# Designing a minibinder for a Bacillales O-methyltransferase

Target sequence: MILENVTLARQIDIVFREIKEELALLTSGTVFVQIRNNVVGKFGVRAFPLESKGNQLQKMEMGLSEQELQTFRHTAMESLKLKRWTHGEISFEFAMRQNKLCTSVAFESNYNMSSLMEELNPNKKKD

Starting binder sequence: QLVNPRASVEVDASNRRDARGNPYTLRGRLSFSGDATPADQRAAQREFLRQLGRSEAEIERILQ

Computed backbone of the complex, before any changes:
Amino acid sequence: MILENVTLARQIDIVFREIKEELALLTSGTVFVQIRNNVVGKFGVRAFPLESKGNQLQKMEMGLSEQELQTFRHTAMESLKLKRWTHGEISFEFAMRQNKLCTSVAFESNYNMSSLMEELNPNKKKD
Amino acid sequence: QLVNPRASVEVDASNRRDARGNPYTLRGRLSFSGDATPADQRAAQREFLRQLGRSEAEIERILQ
Repeated sequence: MILENVTLARQIDIVFREIKEELALLTSGTVFVQIRNNVVGKFGVRAFPLESKGNQLQKMEMGLSEQELQTFRHTAMESLKLKRWTHGEISFEFAMRQNKLCTSVAFESNYNMSSLMEELNPNKKKD
Repeated sequence: QLVNPRASVEVDASNRRDARGNPYTLRGRLSFSGDATPADQRAAQREFLRQLGRSEAEIERILQ
């Protein structure tokens, strides 16, 4: 499957699938995705080392439950409807606080050189 | 009048602009506390879309 033909939503779902086991070891963290031309490039998980170790207290207490992970993923997927996510970075944040899952989506959209070059091209009258 | 207390929204267009006045960067954050209900979430999503400049008709279409 060529990623250019896969919706961004499906690409983000693949990201969550790939990191599911890592998230299950965490009670807080950030899933970041970098997007260029509607295609996810670099992605990963950011967390403090204590929460991401998974070899001490976290192994015994476990991170996000399956239900909490699905809630986080669903909220992230729903946020994709809110704007065109063509370029930049999206950060899907989560934290367990007082046994409740808090979530956020943060983003920074940046124009790439191709978009800037289109603005500078004298032939842009093509609309 | 205020965004509900269990969900928050901010959107900021870059104060840096190109020669034509287009922002280089658009930033935003939409957050839900652990006790946010679906109604709280939807209200915050509506406000997020307003701050992005969507009309009420567009918002209804997006969130239906």

All structures and outcomes here are computed predictions, and none has been tested in the laboratory.

## Design 1: A19P

Q: The starting binder is the first reference. Its Ala19 lies in a loop and makes no lasting contact with the target. Is predicted binding lost with A19P?

A: No, it is preserved, and the reference stands. Pro19 does not engage the target either. Proline restricts the backbone, which this loop appears to tolerate.

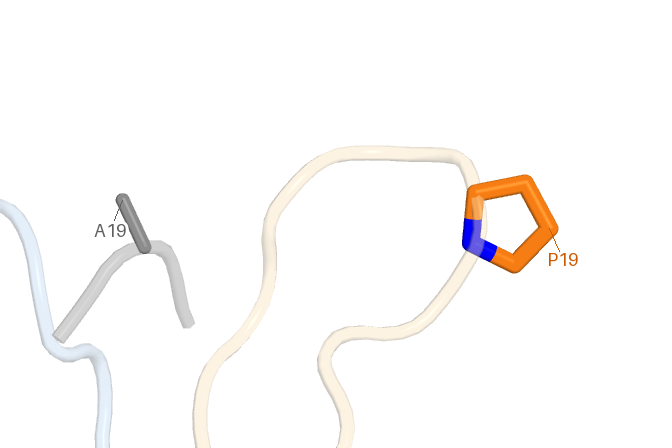
A19P, with the old binder overlaid on the new pose, the old side chain in gray and the new in orange; target residues, blue in these close-ups, are too distant to appear. These views use one predicted model apiece and draw its polar contacts as dashes; a bond that most other predictions lack is treated as absent in the text.

## Design 2: N22H+L52F

Q: Binder loop residue Asn22 has no regular target partner, while Leu52, in the first helix, rests against target Lys83. Does N22H+L52F compromise predicted recognition?

A: Yes, severely, so both are discarded. His22 meets target Thr71 and Leu101, and Phe52 touches Lys83 and Phe107. However, the binder changes position, separating its Leu30 from target Val105 and its Gln45 from target Leu82. The new contacts may cost the original fit, though neither substitution can be blamed individually.

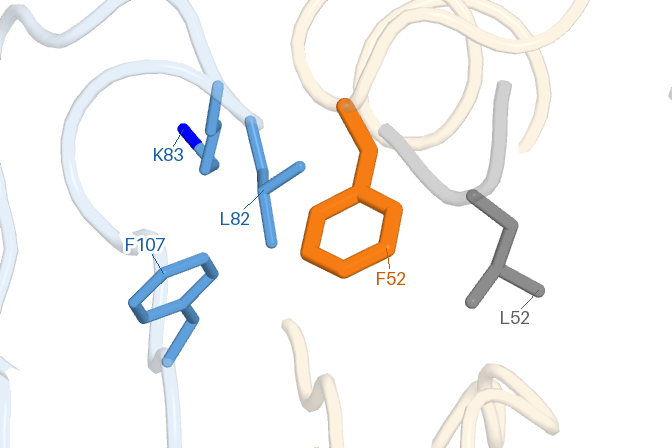
L52F beside target Leu82, Lys83 and Phe107, with the old binder overlaid on the new pose.

## Design 3: L52W

Q: If the binder carried L52W alone, replacing the leucine that touches target Lys83, would its predicted binding get stronger?

A: No, it would weaken, and Leu52 stays. Trp52 reaches target Lys83 and Phe107, and binder Ser31 gains a hydrogen bond to target Ser104, but binder Leu26 loses Phe107. The large ring probably competes with a neighbour for the same hydrophobic surface.

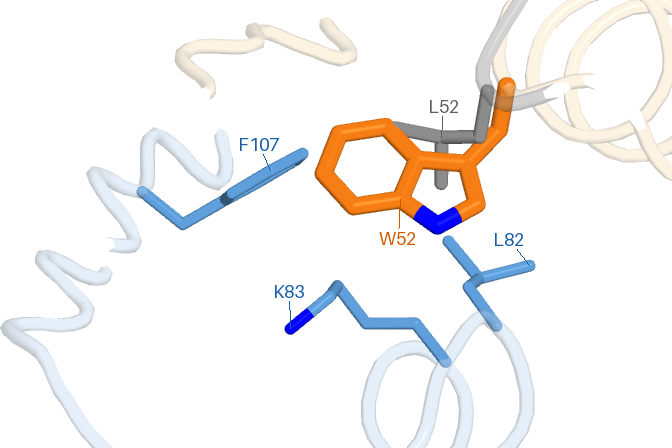
L52W with target Leu82, Lys83 and Phe107.

## Design 4: T25N+F48I

Q: Binder loop residue Thr25 touches target Glu108 and hydrogen-bonds to Asn110. Phe48, in the binder's first helix, lies against target Leu82 and Phe107. Is T25N+F48I predicted to be favourable for binding?

A: Yes, and this design becomes the reference. Asn25 bonds to target Asn110 and the backbone of Tyr111, while Ile48 keeps both hydrophobic partners. Binder Leu26 now reaches target Lys83 and Leu52 reaches Phe107, although the binder's Leu30 and Gln45 lose side-chain packing. The amide may anchor the loop, and the smaller isoleucine may let its neighbours settle closer. This design cannot separate the two effects.

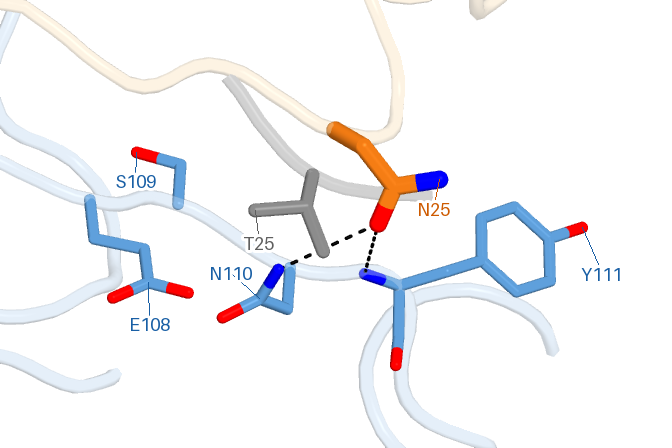
T25N with target Glu108, Ser109, Asn110 and Tyr111.

## Design 5: N22Q

Q: Binder Asn22 still has no consistent target contact. How does N22Q fare against the reference in the prediction?

A: It fares worse and is dropped. Gln22 finds no partner either, so the contacts do not explain the decline.

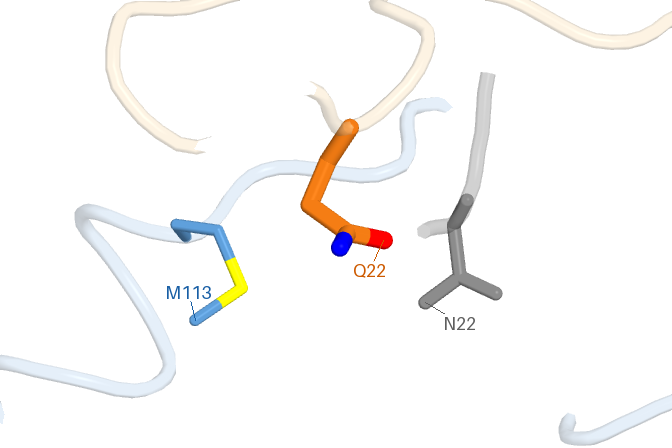
N22Q near target Met113, with the old binder overlaid on the new pose.

## Design 6: L49F

Q: Leu49, in the binder's first helix, sits against target Leu82. Is predicted binding lost with L49F?

A: Yes, it declines sharply, so Leu49 remains. Phe49 touches target Lys81 as well as Leu82, and binder Leu30 also reaches Leu82, but binder Leu52 comes away from target Phe107. The bulkier ring likely disturbs how the helix sits on this hydrophobic patch.

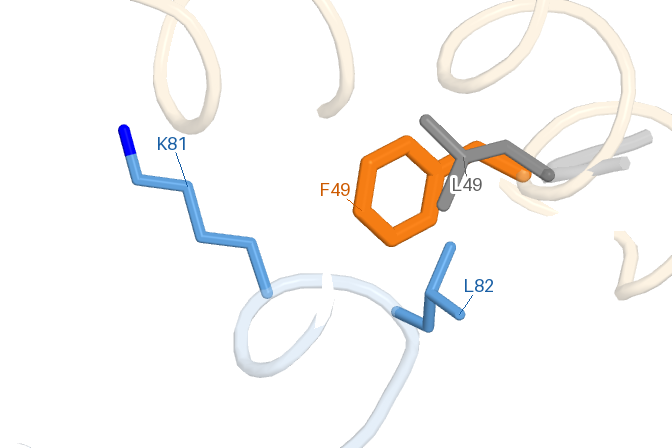
L49F with target Lys81 and Leu82.

## Design 7: A19Y

Q: Does A19Y, at the binder loop position where alanine has no lasting target contact, compromise predicted recognition?

A: No, recognition is essentially unaffected, and the reference is unchanged. Even the long Tyr19 forms no stable contact, which suggests that this position lies outside the working interface.

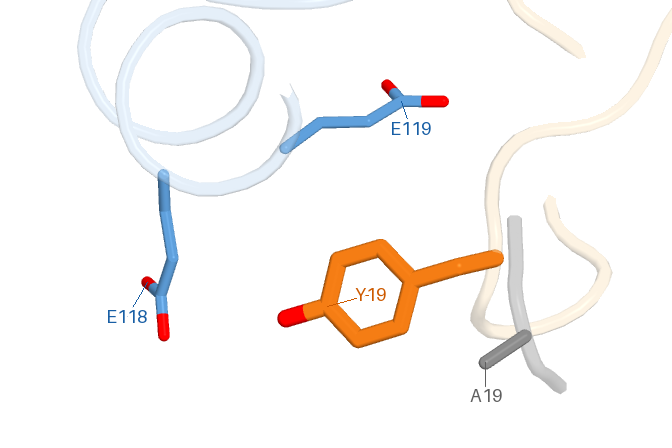
A19Y near target Glu118 and Glu119.

## Design 8: L26H+G28Q

Q: In the binder's second strand, Leu26 touches target Lys83 and Phe107 and pairs with the backbone of Ser109. Binder Gly28 pairs with the backbone of target Phe107. Would L26H+G28Q make predicted binding stronger?

A: No, it would be much weaker, and neither is kept. The backbone bonds survive, Gln28 hydrogen-bonds to target Lys83, and binder Gln45 regains target Leu82. Yet binder His26, Ile48 and Leu52 all lack contact with target Phe107. Polar side chains here probably break up the hydrophobic cluster, though their separate shares are unknown.

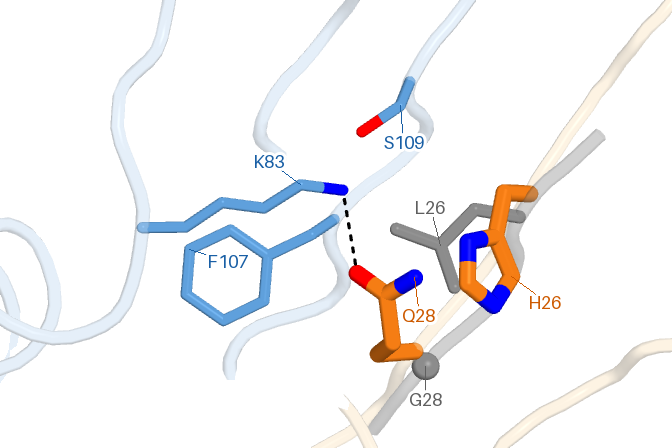
L26H+G28Q with target Lys83, Phe107 and Ser109.

## Design 9: R29D

Q: Arg29, in the same binder strand, forms a salt bridge with target Glu93 and a hydrogen bond to Ser104. Is R29D expected to favour binding?

A: No, it is strongly unfavourable, and Arg29 stays. The prediction can no longer place the binder reliably. A short, negative aspartate cannot make the salt bridge and would likely repel target Glu93.

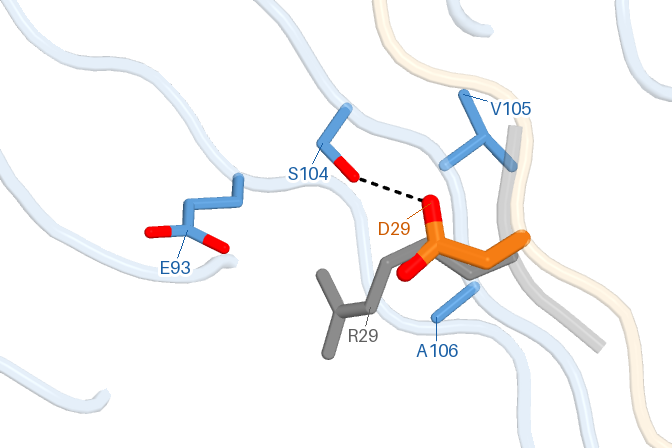
R29D with target Glu93, Ser104, Val105 and Ala106.

## Design 10: G28S+I48F

Q: Binder Gly28 makes a backbone bond with target Phe107, and Ile48 contacts target Leu82 and Phe107. How is G28S+I48F predicted to compare with the reference?

A: It fares worse and is set aside. Both new residues keep those contacts, and binder Ser31 and Gln45 gain packing. However, binder Leu26 loses target Lys83 and Phe107, and binder Tyr24 loses its backbone bond to target Tyr111. Extra bulk at either position may push this end of the strand away.

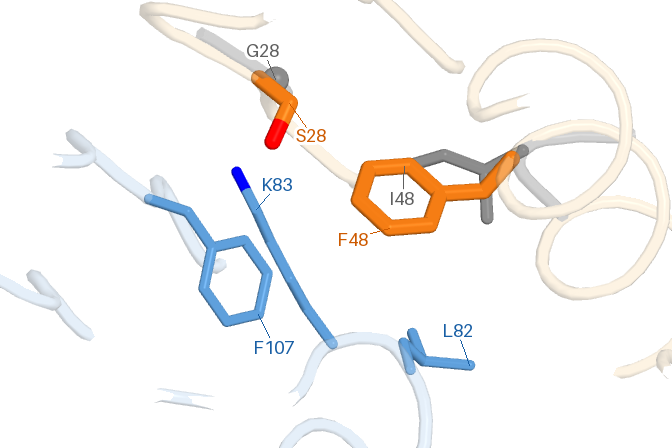
G28S+I48F with target Leu82, Lys83 and Phe107.

## Design 11: D18A+N25Q

Q: Binder loop residue Asp18 has no persistent target contact in the reference, while Asn25 bonds to target Asn110 and the Tyr111 backbone. Is predicted binding lost with D18A+N25Q?

A: Yes, it declines, so the reference holds. Ala18 stays out of contact. Gln25 bonds to target Glu108 and Asn110 but misses Tyr111. The longer amide may suit this spot less well, although D18A could also contribute.

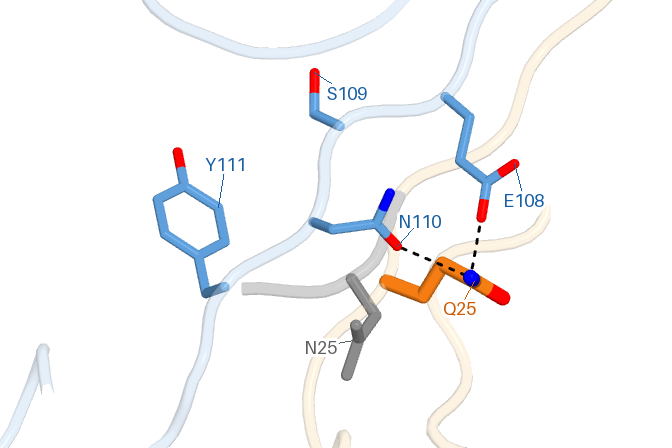
N25Q with target Glu108, Ser109, Asn110 and Tyr111.

## Design 12: Q45R

Q: Gln45, in the binder's first helix, no longer holds a target contact in the reference. Does Q45R compromise predicted recognition?

A: No, recognition improves, making this the new reference. Arg45 lies against target Glu78. Binder Leu30 recovers its packing with target Val105, while binder Arg27 loses packing with target Glu108. A long, positive side chain plausibly suits the acidic Glu78, although no salt bridge to it is evident here.

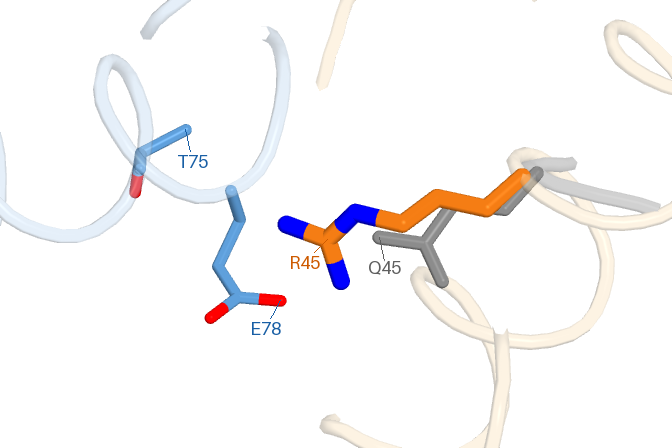
Q45R with target Thr75 and Glu78.

## Design 13: A19P+F32Y

Q: Binder Ala19 now just grazes target Glu119. Phe32, in the binder's second strand, rests on target Thr75 and pairs with the Thr103 backbone. Would A19P+F32Y strengthen predicted binding?

A: No, it would stay about level, and the reference is retained. Pro19 has no target partner, and Tyr32 reproduces the phenylalanine's contacts, so its hydroxyl seems to add little. A salt bridge appears between binder Arg45 and target Glu78, without a clear benefit.

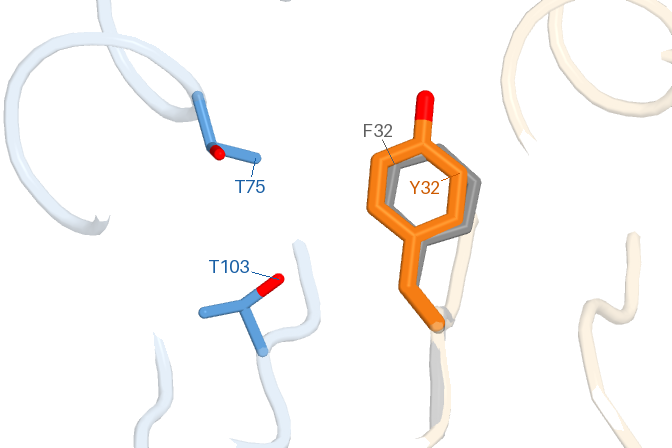
F32Y with target Thr75 and Thr103.

## Design 14: A19P+S31N

Q: Binder Ala19 brushes target Glu119, and strand residue Ser31 only skims target Thr103 and Ser104. Is A19P+S31N a favourable change in the prediction?

A: It is neutral and is not carried forward. Pro19 remains clear of the target, while Asn31 settles against target Ser104. That modest contact apparently matters little.

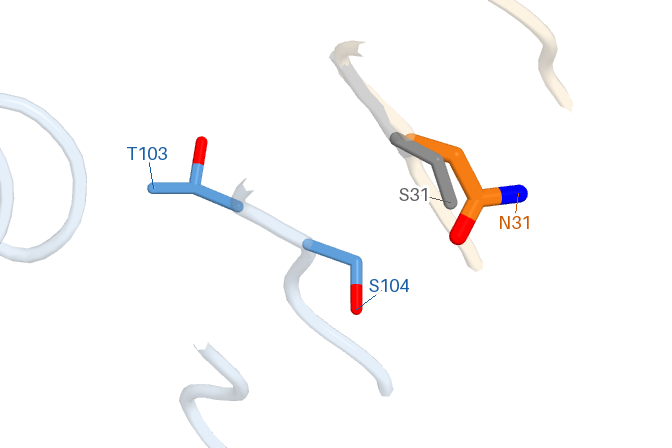
S31N with target Thr103 and Ser104.

## Design 15: F32Y+I48F

Q: Binder Phe32 contacts target Thr75 and Thr103, and Ile48 contacts target Leu82 and Phe107. How does F32Y+I48F fare in predicted binding?

A: It fares worse, and both are dropped. The new rings keep the same partners, and binder Arg27, Arg29 and Arg45 gain packing. But binder Asn25, Leu26 and Leu52 lose their packing with target Tyr111, Lys83 and Leu82, respectively. Since F32Y appeared in a neutral design, I48F is the likelier cause.

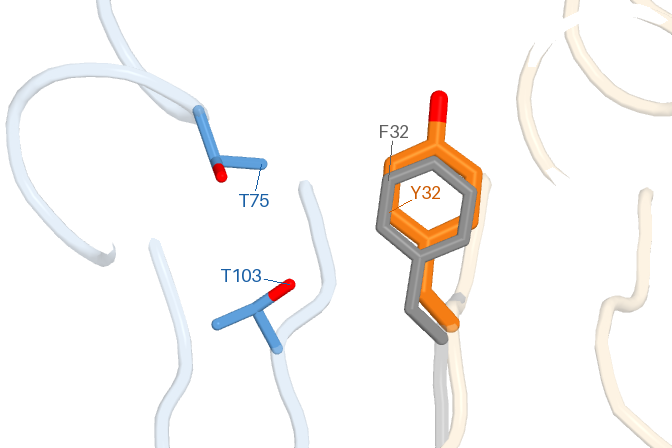
F32Y with target Thr75 and Thr103.

## Design 16: I48F

Q: Is predicted binding lost with I48F alone, which replaces the binder isoleucine lying against target Leu82 and Phe107?

A: Yes, it falls steeply, so Ile48 stays. Phe48 touches the same residues, and the same binder arginines gain packing. Meanwhile, binder Asn25 loses target Asn110 and Tyr111, and binder Leu52 loses target Leu82. The ring probably displaces its neighbours, which suggests that F48I contributed to the gain in design 4. The contacts do not explain why the paired I48F designs suffer less.

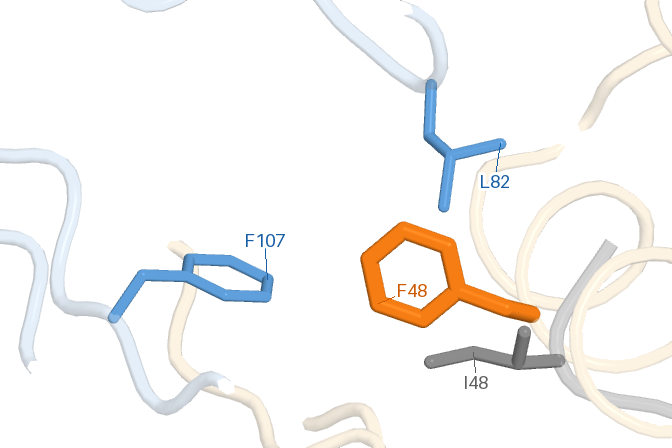
I48F with target Leu82 and Phe107.

## The final design

Design 12, carrying T25N+Q45R+F48I, is the best overall and is predicted to bind far better than the starting binder, with a confidently modelled interface.

Final binder sequence: QLVNPRASVEVDASNRRDARGNPYNLRGRLSFSGDATPADQRAARREILRQLGRSEAEIERILQ

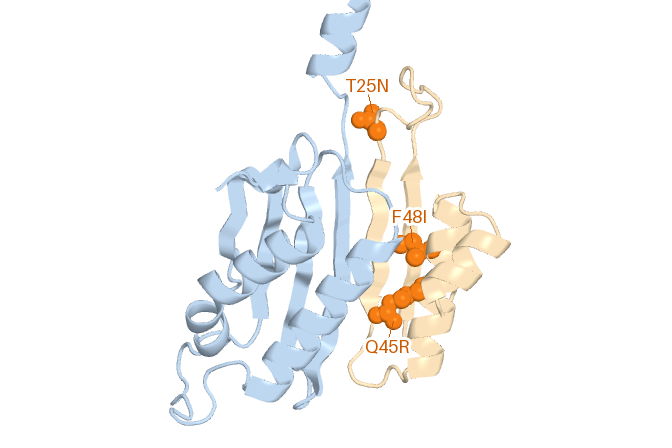
The whole final complex, with the target in pale blue, the binder in pale orange and the side chains that differ from the start as orange spheres.

## What this target wants from a binder

The predictions favour a binder strand that pairs with the target backbone, using binder Tyr24, Leu26, Gly28, Leu30 and Phe32 opposite target Tyr111, Ser109, Phe107, Val105 and Thr103. Position 32 lays a ring against target Thr75, and either phenylalanine or tyrosine appears acceptable.

Around target Leu82, Lys83 and Phe107, they favour medium-sized aliphatic side chains: binder Leu26, Ile48, Leu49 and Leu52. Aromatic replacements at 48, 49 and 52 lower predicted binding even when they add contacts. Gly28 is best retained, although its replacements come only in pairs.

Acidic target residues are best met by arginine, with binder Arg29 at Glu93, Arg45 at Glu78 and Arg27 at Glu108. Binder Asp35 also forms a salt bridge with target Lys100, but neither it nor Arg27 is varied. Binder Asn25 appears well suited to target Asn110 and Tyr111. Binder positions 19 and 31 tolerate the changes tried, whereas 22 does best as asparagine.

The changes to avoid are a negative charge at binder position 29, extra bulk in the hydrophobic cluster and, probably, polar side chains crowding target Phe107.